# Nanobody design against a HicB family antitoxin

The target was a type II toxin-antitoxin system HicB family antitoxin from an Acidobacteriota bacterium.

Target sequence: MADHRVIYRRSPKGGWVASVEGVRRCRGRGRTLRQARRQLRAALARVVEDPYSIDFVEDVRLPPPARRLIVQHWAARRRLEKETARANGATRVALDALLLLRLDVKDAADLLGLPPLKLQKLRGPRARAKRTAVETVAG

Starting nanobody, numbered sequentially along the chain: QVQLVESGGGLVQAGDSLRLSCAASGRTSDLTFLGWFRQAPGKERERVASINLLISHTDYADSVKGRFTISRDNAKRTLYLQMNTLKPEDTAVYYCAALDWDDRWYWGQGTQVTVSS

Here is the predicted structure of the unmutated complex.
Amino acid sequence: MADHRVIYRRSPKGGWVASVEGVRRCRGRGRTLRQARRQLRAALARVVEDPYSIDFVEDVRLPPPARRLIVQHWAARRRLEKETARANGATRVALDALLLLRLDVKDAADLLGLPPLKLQKLRGPRARAKRTAVETVAG
Amino acid sequence: QVQLVESGGGLVQAGDSLRLSCAASGRTSDLTFLGWFRQAPGKERERVASINLLISHTDYADSVKGRFTISRDNAKRTLYLQMNTLKPEDTAVYYCAALDWDDRWYWGQGTQVTVSS
């Protein structure tokens, strides 16, 4: 099945018009991208038997300055994800050490400045497995 | 609704190249984002390379820029990660991920890549 390039353009009156490159009389209009896409797929259903088997290649047309801002946004989000992961890793190491000292998780939460529920989500099953393995060998 | 299966992992030496594949099945026409993630032992999962399918934009983690290339073949419903000049730091389980229009994430089971010195 050949790919179908779908082009989304802003409507002069607001909203979006979706069309298939090289296919006339097949358009979808909507206030949102999702609505325009849904209407385009409905229009395709009139000319193809299974419109959901068609692979779309999406092309949302935006002015270059707006596109650059979206790109910058995603790059910043990726950096935030990386730093969040680093912080979570450091928290997990500290939490594991405090629990090996037999501190209650509530005390660890106070020392780390994080809610206990958040620490519970970071608490790895490996810390419990290590304690079990050590106890088995010692016993 | 979308199933992802990674392949192409293995044990290689530093400096080698490896290509990962991610076969997608189900309603793959409703995706807005495709990406490769990796998780090394003892570390959080990190985004390695991704494609924003709405604007055809690729993004790479700084640690892999210039070495890794993400691409896809729509006819085969396959996402690729070409990994060149591999380093021991690239050792991880690599996961394929997709996001649909309803903001649902789909993940593969992962494929192990081990890079020895």
């Amino acid at each position: 099945m050949a790919d179908h390039r779908v082009i989304y353009r802003r409507s002069p009156k607001g909203g979006w018009v979706a069309s298939v490159e090289g296919v006339r009389r097949c358009r979808g209009r909507g206030r949102t991208l999702r609505q325009a896409r849904r209407q385009l797929r409905a229009a395709l259903a009139r000319v193809v038997e299974d419109p959901y088997s068609i692979d779309f290649v999406e092309d949302v047309r935006l002015p270059p300055p707006a596109r650059r801002l979206i790109v910058q946004h995603w790059a910043a989000r990726r950096r935030l994800e990386k730093e969040t992961a680093r912080a979570n890793g450091a928290t997990r190491v500290a939490l594991d050490a405090l629990l090996l000292l037999r501190l209650d998780v509530k005390d660890a939460a106070d020392l780390l400045g994080l809610p206990p529920l958040k620490l519970q989500k970071l608490r790895g099953p490996r810390a419990r497995a290590k304690r079990t393995a050590v106890e088995t060998v010692a016993g | 609704q979308v199933q992802l299966v990674e392949s192409g992992g293995g044990l290689v030496q530093a400096g080698d190249s490896l290509r990962l594949s991610c076969a997608a099945s189900g309603r793959t026409s409703d995706l807005t984002f495709l990406g490769w993630f990796r998780q090394a032992p003892g570390k959080e999962r990190e985004r390695v390379a991704s494609i924003n399918l709405l604007i055809s934009h690729t993004d790479y983690a700084d640690s892999v820029k210039g070495r890794f290339t993400i691409s896809r073949d729509n006819a085969k419903r396959t996402l690729y990660l070409q990994m060149n000049t591999l380093k021991p730091e690239d050792t991880a389980v690599y996961y394929c991920a997709a996001l649909d229009w309803d903001d649902r994430w789909y993940w593969g089971q992962g494929t192990q890549v081990t890079v020895s010195s």

All structures and binding changes described here were computational predictions, not experimental observations.

## CDR2 and its neighbours

The first design carried H57->F, at a CDR2 histidine that rested against target V71. The variant was predicted to bind about as well as its parent, the starting nanobody, and was set aside. Phenylalanine kept the contact with target V71 and also reached W74, but the extra packing apparently offered no net advantage.

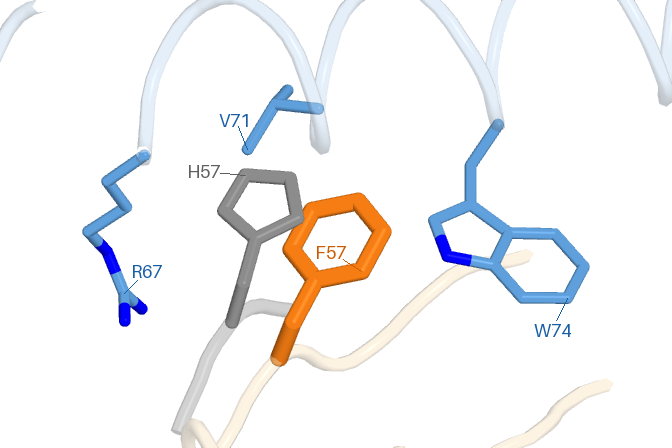
H57->F beside target R67, V71 and W74, with the old side chain in gray, the new one in orange and target residues in blue. The close-ups each come from a single predicted structure, whose polar contacts are dashed; the text goes by what most predictions agree on, which may be fewer bonds.

L53->Y replaced a CDR2 leucine that only grazed target E58. Here the prediction was for far weaker binding. The variant could not be placed reliably on the target, so no contacts explained the loss, though the ring may have been too bulky for this part of the loop.

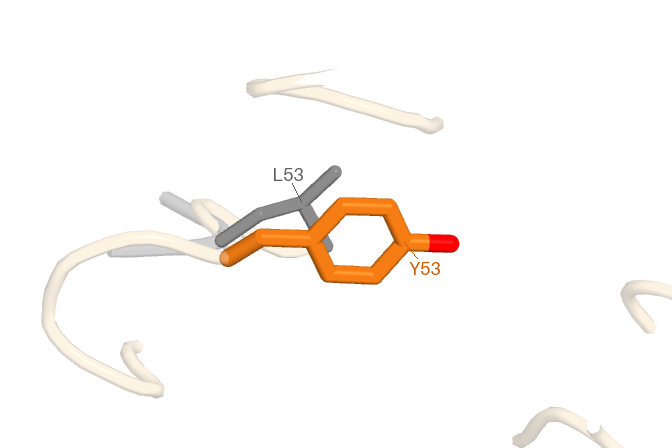
L53->Y, with no target residue near enough to be drawn.

I55->K changed a residue whose backbone formed a hydrogen bond with target R67. Predicted binding deteriorated sharply relative to the parent, and no dependable complex emerged. Lysine could in principle make the same backbone bond, so the likelier problem was a positive side chain near target R67 and the nonpolar I70 and V71.

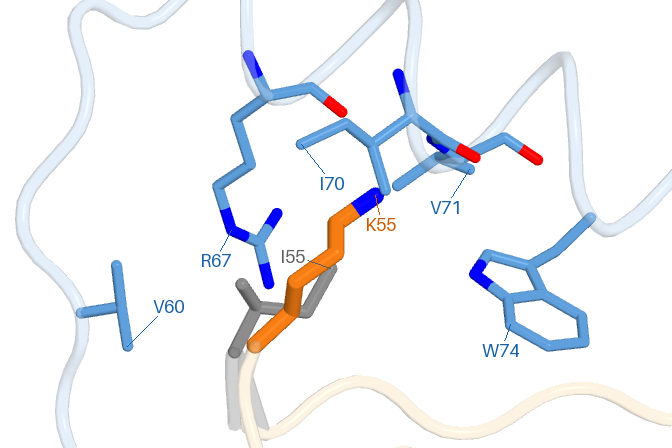
I55->K, superimposed on the parent's pose, with target V60, R67, I70, V71 and W74.

The next design combined L31->F + H57->K + T58->K + D103->G. Binder L31 and T58 had no persistent partners, H57 touched target V71, and D103 brushed target R34. Modelled with the target, the variant appeared to be a much weaker binder. Its position was uncertain and no mutation could be singled out, but the added positive charge plausibly suited this arginine-rich surface poorly.

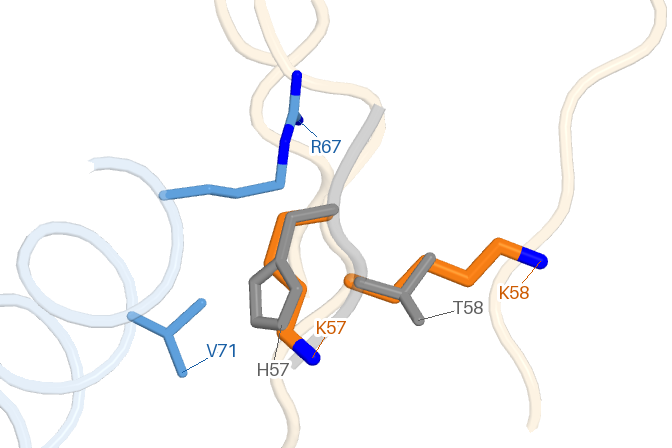
H57->K and T58->K, with target R67 and V71.

D30->N + N52->D + L54->P + H57->N altered two loops. Binder D30 formed salt bridges with target R37 and R41, N52 skimmed target W74, and H57 met target V71. Binder L54 lay against target E58 and shared a backbone hydrogen bond with target V60. The variant was dropped, with far worse predicted binding and no trustworthy pose. Proline lacks an amide hydrogen and may have disrupted the backbone pairing, while asparagine cannot form salt bridges, but these effects were not separated.

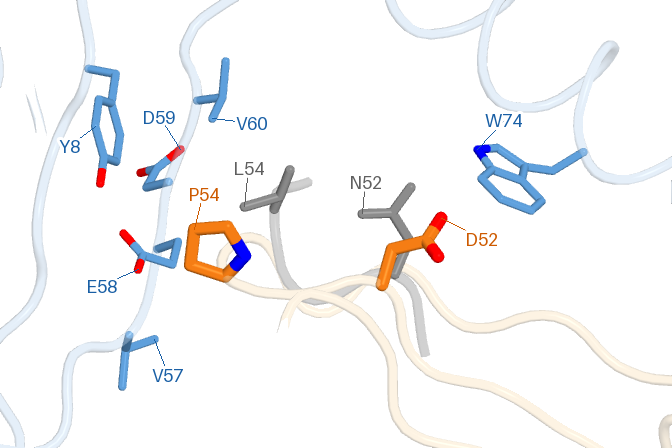
L54->P and N52->D, overlaid on the parent's pose, with target V57, E58, D59, V60 and W74.

T58->K was then made alone, at a site with no lasting target contact. This time the prediction was for better binding, and the design became the parent. The lysine found no steady partner either, but binder E44 gained a hydrogen bond to target N88, and binder R47 settled against target R78. The benefit was therefore probably indirect.

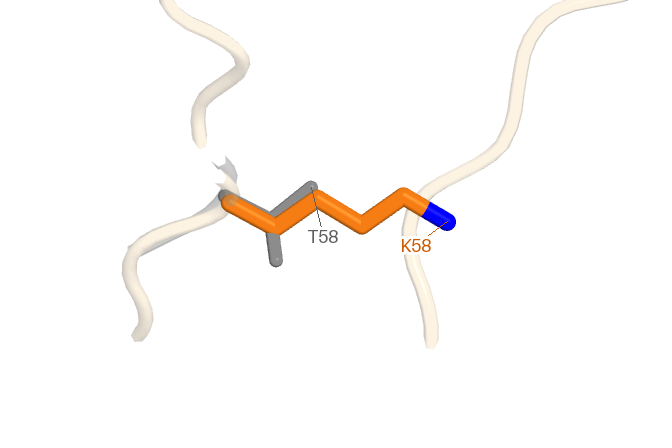
T58->K, with no target residue within drawing distance.

## The helical surfaces around target R34 and W74

D59->Y + W101->Q changed two separate patches. Binder D59 lay against target R78 and formed a salt bridge with it. In CDR3, W101 covered target L33, R34 and R37 and hydrogen-bonded to R34 through its backbone. Computed binding fell far below that of the parent, leaving no reliable complex to inspect. Removing both a charge pair and a broad aromatic surface was the likely cause.

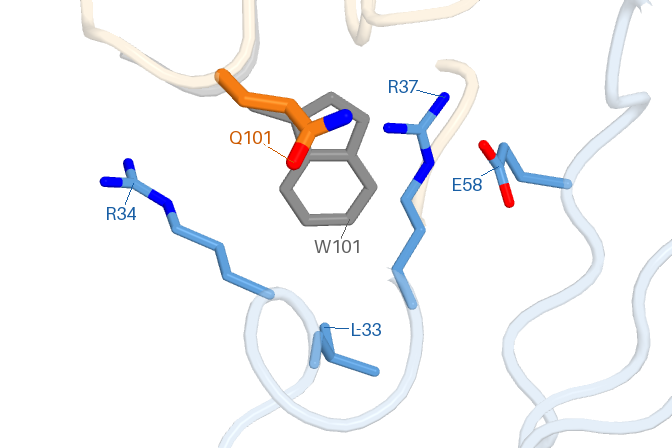
W101->Q, placed on the parent's pose, with target L33, R34, R37 and E58.

L31->F + N52->L + L53->A + L99->K involved lightly engaged residues. Binder N52 and L53 just reached target W74 and E58, respectively, and the other two had no steady contacts. In the modelled complex the variant appeared to be a stronger binder, and all four mutations were carried forward. L52 now packed against target W74, whereas A53 still only grazed target E58, and F31 and K99 remained unengaged. Leucine against an indole ring offered a plausible explanation, although this design did not isolate it.

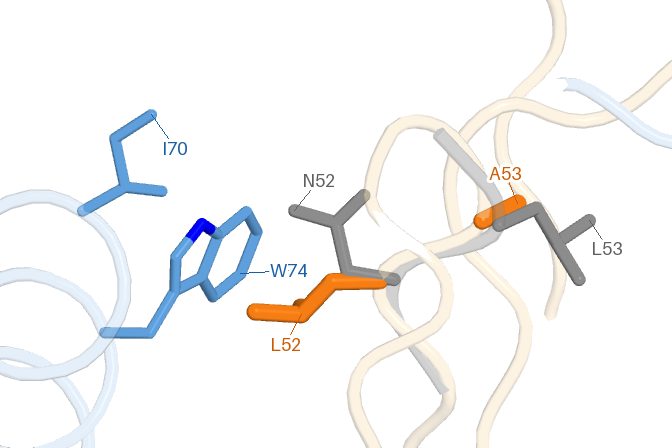
N52->L and L53->A, with target I70 and W74.

L52->N + A53->L + H57->K + D103->G followed. In the parent, binder L52, A53 and H57 met target W74, E58 (faintly) and V71, respectively, and D103 now formed a salt bridge with target R34. The variant was rejected, as it was expected to bind far worse. Its binding geometry was unresolved. H57->K had now appeared in two large losses, suggesting that lysine suited the V71 patch poorly, though D103->G accompanied it both times.

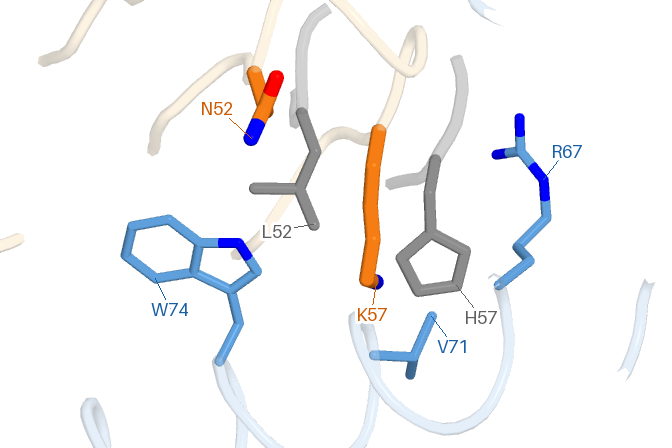
H57->K and L52->N, with target R67, V71 and W74.

D59->M removed the binder carboxylate that paired with target R78. The result was weaker predicted binding. Methionine packed against target W74 and A75 instead, and binder R47 lost its packing with W74. Binder N74 also exchanged a hydrogen bond to target D3 for contact with V57. The new nonpolar contacts apparently did not repay the lost salt bridge.

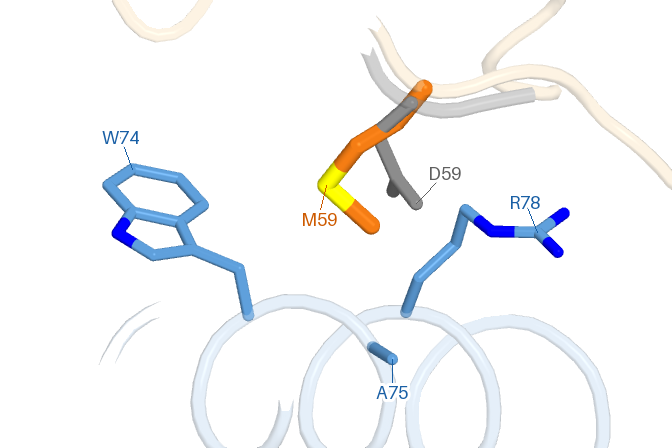
D59->M, with target W74, A75 and R78.

L52->P replaced the leucine lying against target W74. Predicted binding declined relative to the parent. Proline still touched W74, but binder R47 lost its packing against target W74 and R78, as did binder E44 against target R92. The constrained proline backbone may have shifted how the nanobody sat along the helix.

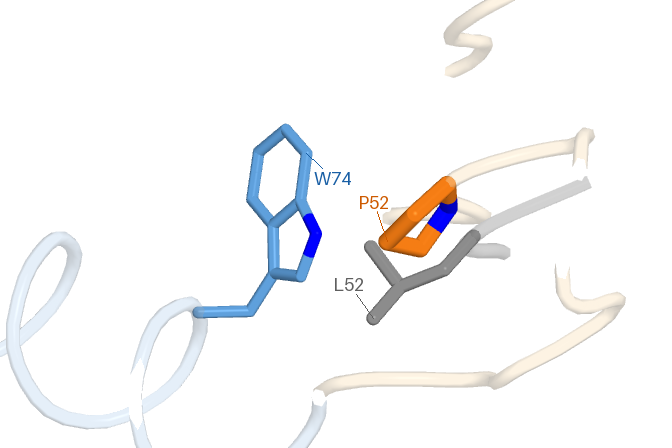
L52->P beside target W74.

In F31->N + A53->L + H57->F + K58->T, binder positions 31 and 58 had no steady partners, A53 brushed target E58, and H57 rested on target V71. Modelled in complex, the variant seemed about equal to the parent, which was retained. All four positions kept the same pattern of contacts. Reversing the earlier favorable T58->K carried no evident cost, so its benefit may have depended on context or been offset here.

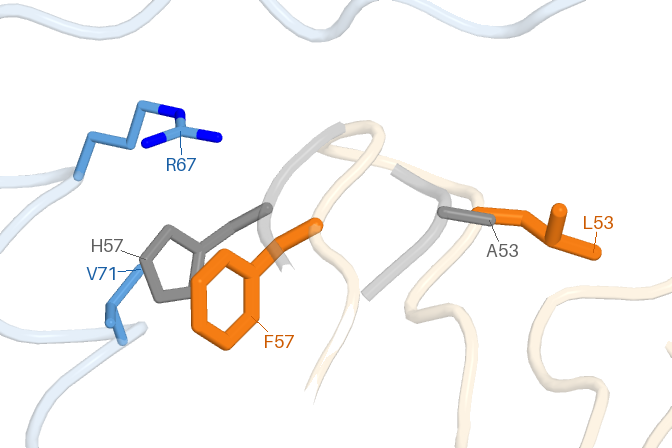
H57->F and A53->L, with target R67 and V71.

F33->Y + I55->V made two conservative changes. Binder F33 packed against target W74, while I55 touched target I70 and bonded to R67 through its backbone. The variant was discarded, with much weaker predicted binding. Both new residues kept those contacts, but binder E44 and R47 lost packing against target R92 and W74, respectively, and binder N74 lost its hydrogen bond to target D3. An added hydroxyl or a shorter side chain may have disturbed the fit, although the contacts did not fully explain so large a loss.

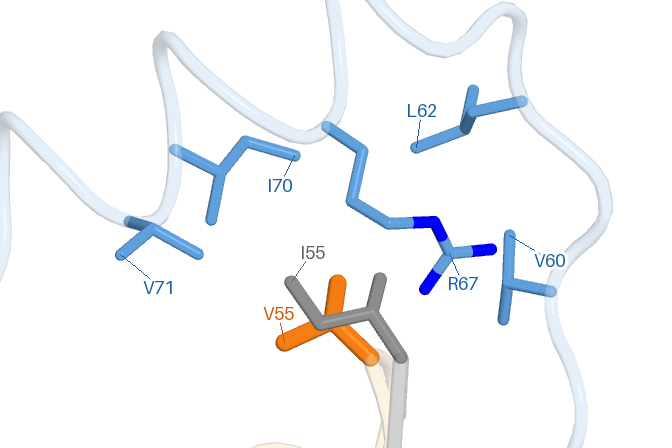
I55->V, with target V60, L62, R67, I70 and V71.

## CDR3 and the other binding loops

W101->H shrank the binder ring that, in this parent, spanned target L33, R34, R37 and E58. The prediction in this case was for weaker binding. Histidine preserved the backbone bond to R34 and the packing against R37, and added hydrogen bonds to R37 and E58. It no longer packed against L33, R34 or E58, however, suggesting that broad coverage was worth more here than extra polar bonds.

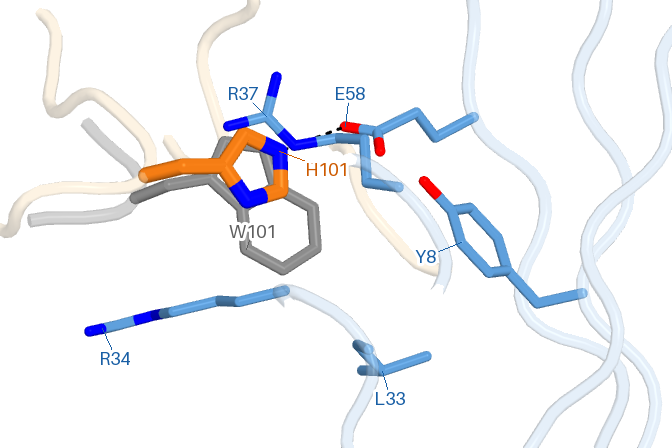
W101->H, with target Y8, L33, R34, R37 and E58.

L34->M + D103->G changed a binder leucine with no steady target contact and an aspartate salt-bridged to target R34. Computed binding improved over the parent, and both mutations were kept. Neither new residue held a target contact, but binder E46 gained a salt bridge to target K82. Binder R27 gained a hydrogen bond to the backbone of target Y52, while also approaching the like-charged R41. Glycine may have relaxed CDR3, or methionine may have adjusted the nanobody core. Either way, the D103 salt bridge appeared dispensable.

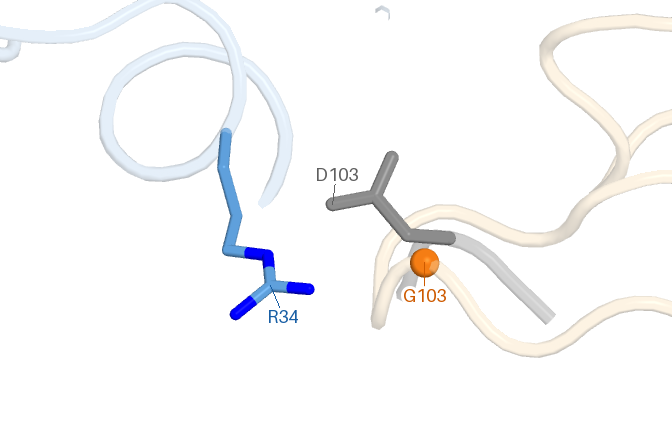
D103->G beside target R34.

R27->K + L52->N replaced that arginine near target Y52 and R41, together with the leucine on target W74. In the model, the variant appeared to be a weaker binder. K27 kept both the hydrogen bond and the nearby like charge, and added packing against Y52, whereas binder N52 only skimmed target I70 and W74. Among other shifts, binder S56 lost a hydrogen bond to the backbone of target E58. Poorer packing on W74 was a likely cause, though not an isolated one.

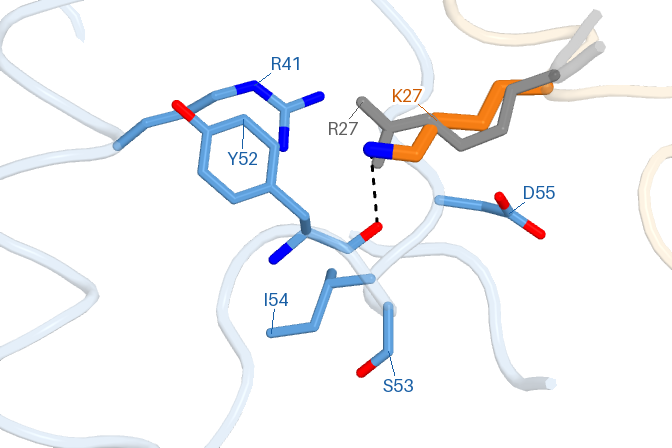
R27->K, with target R41, Y52, S53, I54 and D55.

H57->Y + D102->N altered the histidine on target V71 and another CDR3 aspartate salt-bridged to target R34. The variant brought neither gain nor loss in predicted binding, so the parent stayed. Tyrosine still packed against V71, and asparagine hydrogen-bonded to R34, although binder E46 lost its salt bridge and the contacts of binder R47 rearranged. Each replacement probably preserved enough of the original interaction.

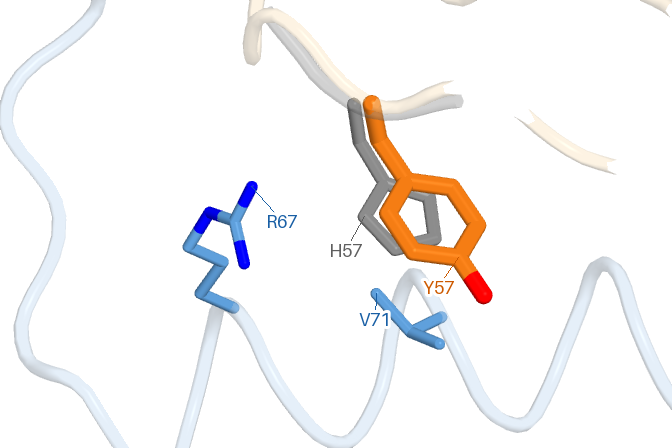
H57->Y, with target R67 and V71.

## The whole interface

The best design carried L31->F + L34->M + N52->L + L53->A + T58->K + L99->K + D103->G. It was predicted to bind far better than the starting nanobody, and its interface was modelled with confidence.

Final sequence: QVQLVESGGGLVQAGDSLRLSCAASGRTSDFTFMGWFRQAPGKERERVASILALISHKDYADSVKGRFTISRDNAKRTLYLQMNTLKPEDTAVYYCAAKDWDGRWYWGQGTQVTVSS

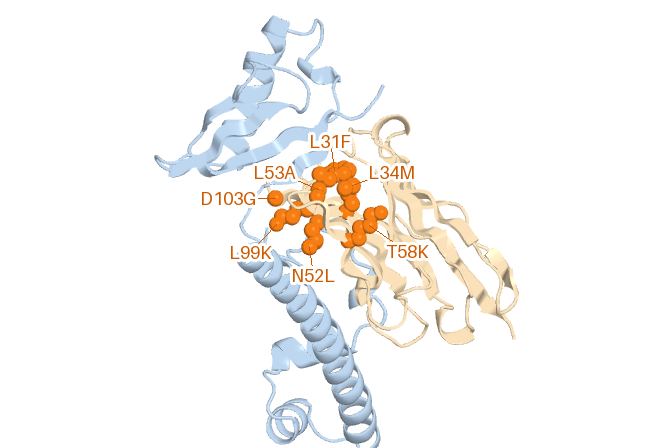
The final complex, with the target in pale blue, the binder in pale orange and side chains that differ from the start as orange spheres.

The predictions favored nonpolar packing along the target helix bearing I70, V71 and W74. On the binder, this meant phenylalanine at 33, leucine at 52, isoleucine at 55 and a ring at 57, where histidine, phenylalanine and tyrosine all appeared acceptable. Tryptophan was preferred at binder position 101, covering target L33, R34 and R37.

Around these patches, the favored design met positive target residues with acids: binder D30 with R37, E44 with R92, E46 with K82, D59 with R78 and D102 with R34. Support was clearest for D59, whereas the charges at 102 and 103 seemed expendable. Binder R47 also paired with target E81, and the backbone of binder L54 with that of target V60.

The predictions argued against tyrosine at binder position 53, lysine at 55, proline at 52, methionine at 59 and a smaller side chain at 101. With less certainty, because they occurred only in combinations, they also disfavored proline at 54, lysine or asparagine at 57, and F33->Y together with I55->V.